# Editing a nanobody against methionine sulfoxide reductase

The target is a bacterial peptide-methionine (R)-S-oxide reductase, an enzyme that repairs oxidised methionine in proteins.

Target sequence: MKKDKEYWKKNLDKMSYEVLRNAATEMPFSGKYNMFFDNGLYKCKGCGNVLFDSKSKFDSGCGWPSFDECIKGSIIYKEDNSLNRKRTEILCSNCDGHLGHVFDDGPTETGLRYCVNSASLNFKKD

Starting binder, a nanobody (VHH) of 122 residues: DVQLVESGGGSVQAGGSLRLSCAASGRTFSIDIYAWFRQAPGKEREFVVAIERDGSRTSYADSVKGRFTISVDNAKDTVYLQMNSLKPEDTAVYYCAAIQLTPDGMGTTPYWGLGTQVTVSS

The site consists mostly of target loops, including T25 to S30, G61 to W64, L83, R85 and D105. Strands contribute R87, H101, F103, R113 and C115, and a helix adds M15. Numbering runs sequentially along each chain and follows no antibody scheme.

All structures here are models, and all effects on binding are computed estimates that no experiment has tested. Each design is made from the best one so far, called the reference, and compared with it. The starting binder is the first reference.

## CDR2 and the target's T25 and M27

Design 1. Does R57P give a binder at least as good as the reference?

Result: No, it is predicted to fall short. In the reference, the binder's R57 hydrogen-bonds to the backbone of target T25 and lies against target M27. Proline has neither arginine's reach nor its hydrogen-bond donors, and it constrains the backbone. The variant cannot be placed reliably on the target, so the loss of these contacts is only a likely explanation.

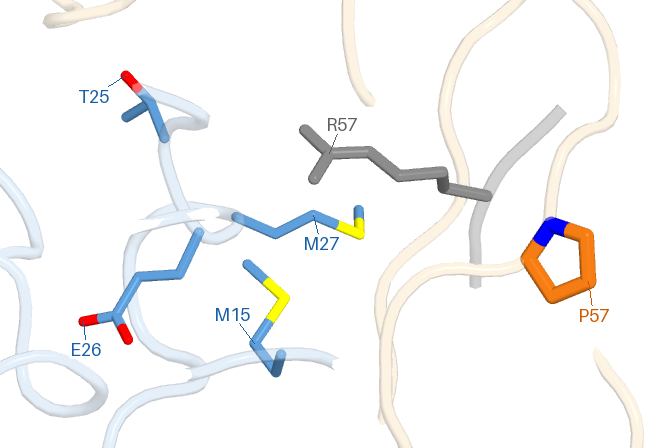
R57P laid onto the reference pose near target M15, T25, E26 and M27, with the old side chain gray, the new one orange and target residues blue. Dashes in these pictures mark polar contacts in a single prediction; the text follows the consensus of the predictions, so the two can differ.

Design 2. How does I51Q+E52M affect the bound state?

Result: The modelled bound state is destabilised. Both original CDR2 residues only graze target M27, and the variant has no trustworthy pose. Such light contacts explain little. A polar glutamine at 51 might disturb the binder's own packing, but the two edits cannot be separated.

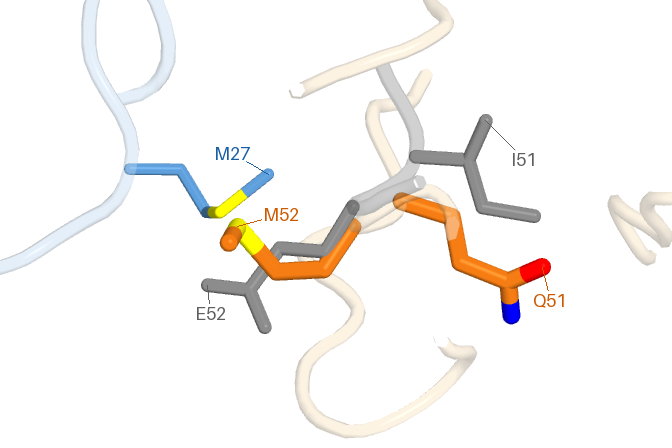
I51Q+E52M, with target M27.

Design 3. Would R57M+T58Y bind better or worse than the reference?

Result: Neither, as predicted binding is about the same. The binder's M57 gives up the hydrogen bond to target T25 and only brushes target M15 and M27. Y58, like the threonine before it, makes glancing contact with M27.

Elsewhere, binder A50 settles against target M27, binder T108 meets target P28, and the backbone of binder M106 bonds to target R113. However, M106 leaves target W64, and binder P110 leaves target F29. The gains and losses may cancel. The reference stays the same.

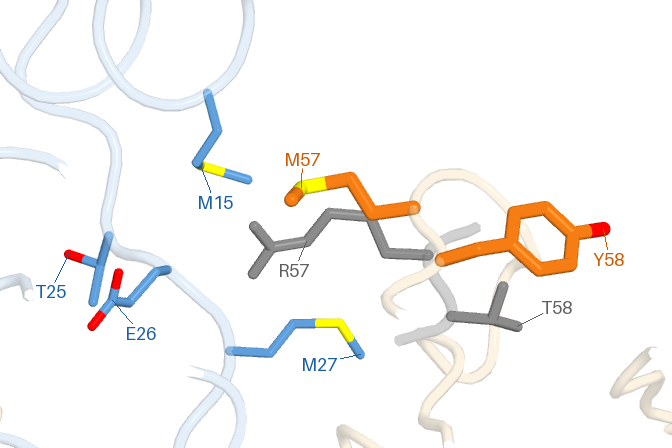
R57M+T58Y, with target M15, T25, E26 and M27.

Design 4. True or false: R57S would outperform the reference.

Result: False, it is expected to underperform, and the model finds no dependable pose. Serine can donate a hydrogen bond, but it is probably too short to reach target T25 or cover M27 as arginine does.

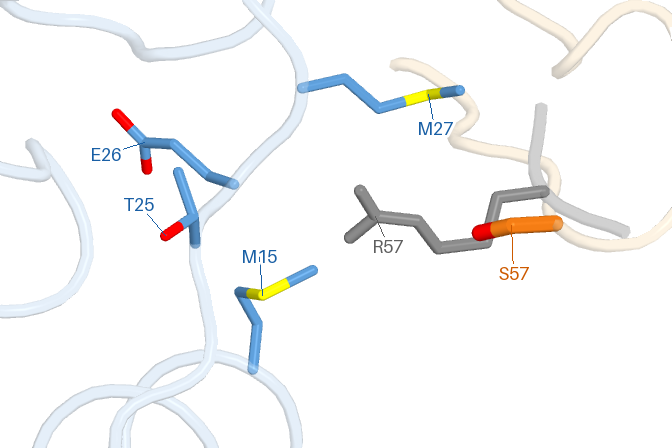
R57S, with target M15, T25, E26 and M27.

Design 5. Is there any penalty for R57V+T58D?

Result: Yes, the predicted binding penalty is large, and the pose is uncertain. Valine cannot supply arginine's hydrogen bond to target T25. Aspartate adds a negative charge where threonine lightly touched target M27. Losing a positive charge and adding a negative one near the target's E26 could be unfavourable, though neither edit is tested alone.

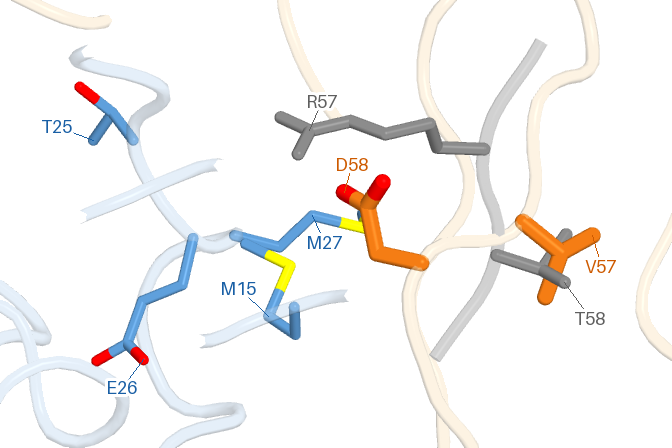
R57V+T58D laid onto the reference pose, with target M15, T25, E26 and M27.

Design 6. Does R57W weaken binding?

Result: Yes, the prediction is that it does. Tryptophan offers a broad surface and a hydrogen-bond donor, yet no convincing pose emerges. Its rigid ring may be unable to lie along target M27 and reach T25 as the flexible arginine does.

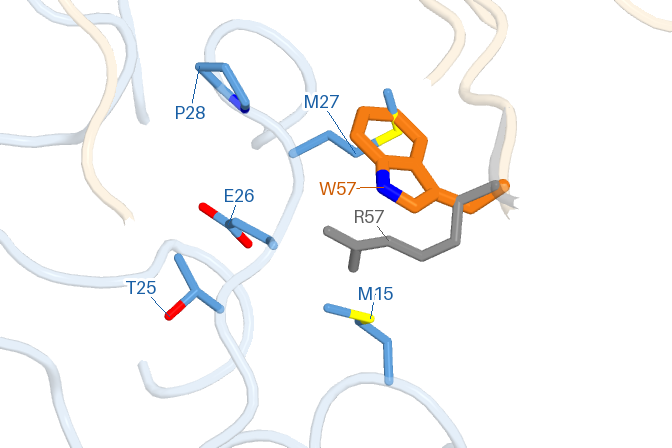
R57W laid onto the reference pose, with target M15, T25, E26, M27 and P28.

## CDR3, CDR2 and the target's surface loops

Design 7. Does I99T+P103F at least match the reference?

Result: No, the computed binding falls short. In the reference's CDR3, I99 rests on target F29 and P103 on target R85. Threonine offers the F29 ring less nonpolar surface, while phenylalanine puts a bulky ring in place of a compact proline. Either edit could be responsible, and the variant's pose is too uncertain to show new contacts.

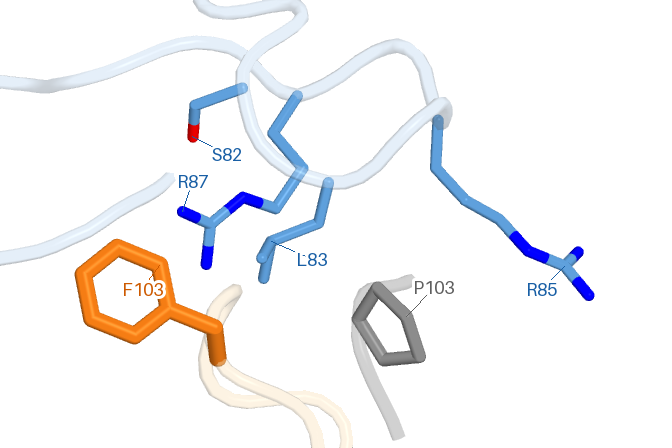
P103F laid onto the reference pose, with target S82, L83, R85 and R87.

Design 8. What does R57F do to the bound state?

Result: The bound state is predicted to be less stable, with no reliable pose. Phenylalanine could in principle pack against target M27, but it cannot donate a hydrogen bond to T25. Together with the tryptophan design, this suggests that bulk alone does not replace arginine.

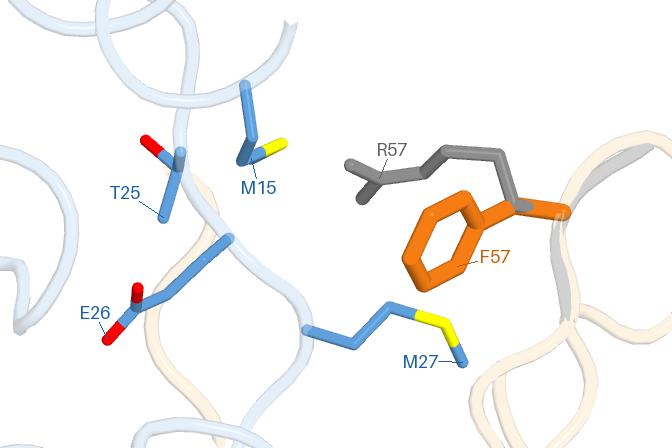
R57F, with target M15, T25, E26 and M27.

## CDR3 and the target's F29, C62 and R113

Design 9. Is G107W+P110L a better or a worse binder than the reference?

Result: Better, as modelled binding improves. The binder's G107 only skims target C62, whereas W107 lies against target C62 and R113 and hydrogen-bonds to target D105. Tryptophan suits such surroundings because its flat face can cover sulfur or arginine while its ring NH bonds to a carboxylate.

L110 keeps proline's contact with target F29. The unedited binder T108 gains a hydrogen bond to the C62 backbone and contact with target W64. The new contacts point toward W107, but P110L may also help by changing the loop's shape. Both edits are carried into the new reference.

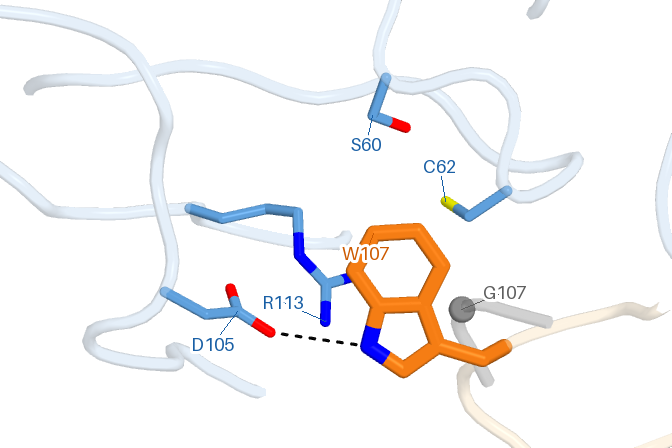
G107W, with target S60, C62, D105 and R113.

Design 10. True or false: I99M would beat the reference.

Result: False, it is predicted to do worse. The binder's M99 still sits on target F29, and binder D104 even gains contact with target R87, so the contacts do not explain the drop. The stiffer, branched isoleucine may simply fit this spot more closely.

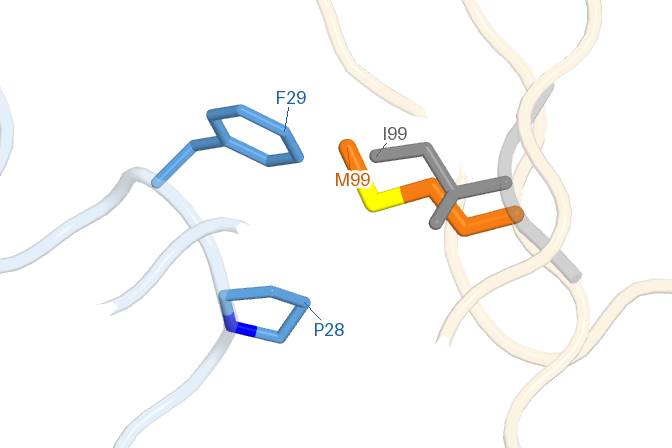
I99M, with target P28 and F29.

## CDR3 and the target's L83, R85 and R87

Design 11. Does P103I carry a penalty?

Result: None, and it brings a predicted gain in binding. In the current reference, binder P103 only grazes target L83, and I103 makes no consistent contact with the target. Direct contacts therefore do not account for the gain. Replacing proline frees the backbone and restores its NH, which may let CDR3 take a better shape. P103I joins the reference.

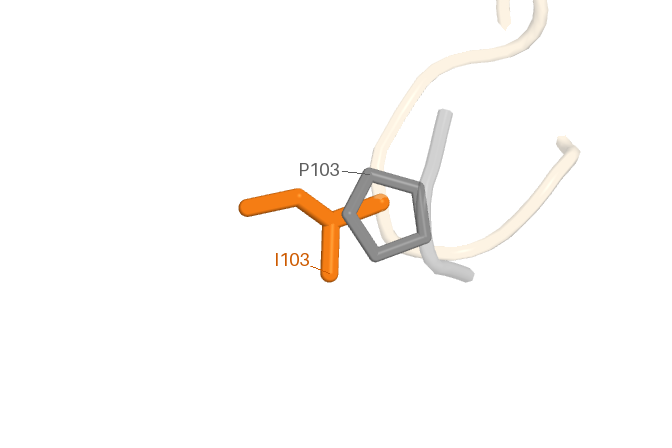
P103I, with no target residue close enough to be drawn.

Design 12. Does D104L+G105Q weaken binding?

Result: No, it is expected to strengthen it. The binder's D104 lies against target R85 and forms a salt bridge with it. L104 gives up that bridge but touches both R85 and target L83. An exposed salt bridge often contributes little because water competes for both charges, while leucine can cover another leucine and the nonpolar stem of an arginine.

Binder G105 had no lasting contact, whereas Q105 bonds to target R113 through its backbone. Binder W107 loses its packing against target D105 but keeps the hydrogen bond. The credit belongs to the pair of edits, and both enter the reference.

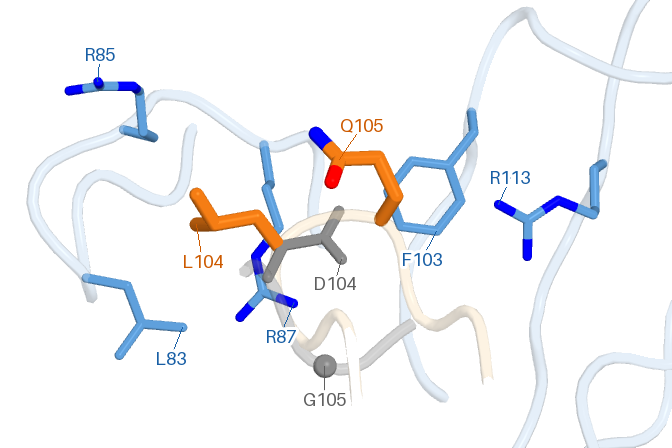
D104L+G105Q, with target L83, R85, R87, F103 and R113.

## CDR3 around the target's W64 and F103, with CDR2

Design 13. Does R57M+M106I keep up with the reference?

Result: No, it falls far short in the prediction. The binder's M57 rests on target M15 and loses arginine's contacts with T25 and M27. Binder M106 reaches target W64, F103 and C115 and bonds through its backbone to R113, but I106 retains only the contact with F103.

Other binder residues let go too: L101 leaves target P28, and I103 and Q105 lose their backbone bonds to target R87 and R113, respectively. Binder S59 and I99 gain contact with target M27 and P28, respectively, which appears not to compensate.

The shorter, branched isoleucine plausibly cannot fill the space that methionine occupies. R57M was tolerated in design 3, which casts suspicion on M106I, but that design also had T58Y and a different CDR3.

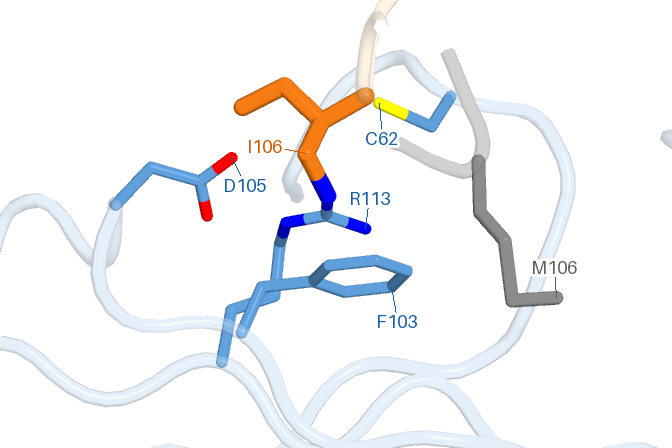
M106I, with the reference binder laid onto the new pose beside target C62, F103, D105 and R113.

Design 14. What is the impact of Q105I on the bound state?

Result: The computed bound state is essentially unaltered. The binder's I105 keeps the hydrogen bond to target R113, as befits a bond made by the backbone. Binder L104 gains contact with target R87, while binder W107 loses its hydrogen bond to target D105. Glutamine's side chain thus seems dispensable, though the reference keeps it.

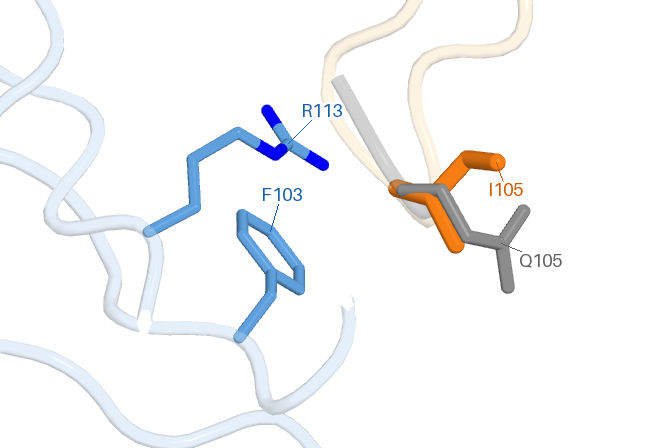
Q105I, with target F103 and R113.

Design 15. Should R57S+T108I bind better or worse than the reference?

Result: Worse, with a large predicted drop. The binder's S57 loses the bond to target T25 and only skims M27. I108 touches target P28, F29, C62 and W64 just as threonine does, but it has no hydroxyl to bond to the C62 backbone. Binder L110 also loses contact with target F29.

R57S was already unfavourable alone in an earlier reference, so the share due to T108I is uncertain. Covering a backbone polar group while removing its partner would plausibly add to the cost.

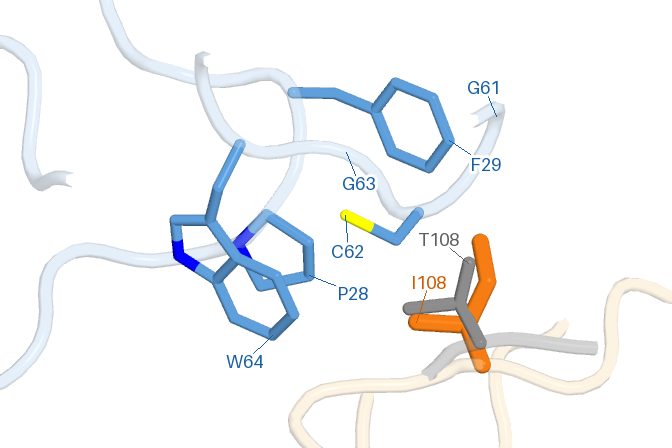
T108I, with target P28, F29, G61, C62, G63 and W64.

## What the target wants

The best design overall is design 12, which carries P103I+D104L+G105Q+G107W+P110L, all in CDR3. It is predicted to bind far better than the starting binder, and its interface is modelled with confidence.

Final sequence: DVQLVESGGGSVQAGGSLRLSCAASGRTFSIDIYAWFRQAPGKEREFVVAIERDGSRTSYADSVKGRFTISVDNAKDTVYLQMNSLKPEDTAVYYCAAIQLTILQMWTTLYWGLGTQVTVSS

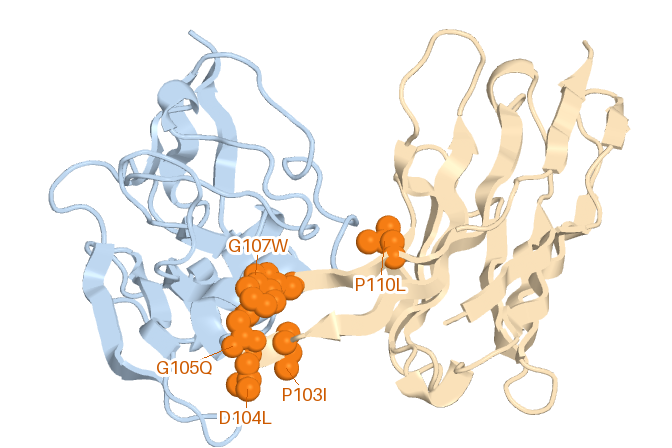
The whole final complex, with the target pale blue, the binder pale orange and the side chains that differ from the start as orange spheres.

The predictions favor nonpolar cover over the target's M27, P28 and F29. The binder's I33 and A50 meet M27, I33 and L101 meet P28, and F37, F47, I99 and L110 surround F29. Of these positions, only 99 and 110 were edited, and isoleucine is preferred to methionine at 99. At the edge of this patch, binder position 57 favors arginine, which is long enough to lie on M27 and bond to the T25 backbone.

In CDR3, the models favor a long, flexible methionine at 106 for target W64, F103 and C115, tryptophan at 107 for target C62 and D105, and a threonine hydroxyl at 108 for the C62 backbone. Binder I103 and L104 provide nonpolar surface for target L83, and L104 also covers R85 without a salt bridge. The backbone of binder I103 bonds to target R87, and those of Q105 and M106 to R113. Position 105 accepts glutamine or isoleucine.

The predictions argue against proline, serine or aromatic rings at binder position 57, and against methionine at 99. They also disfavor I51Q+E52M, R57V+T58D, I99T+P103F, R57M+M106I and R57S+T108I. These warnings apply to the pairs, just as the support for the residues at 104, 107 and 110 comes from paired edits.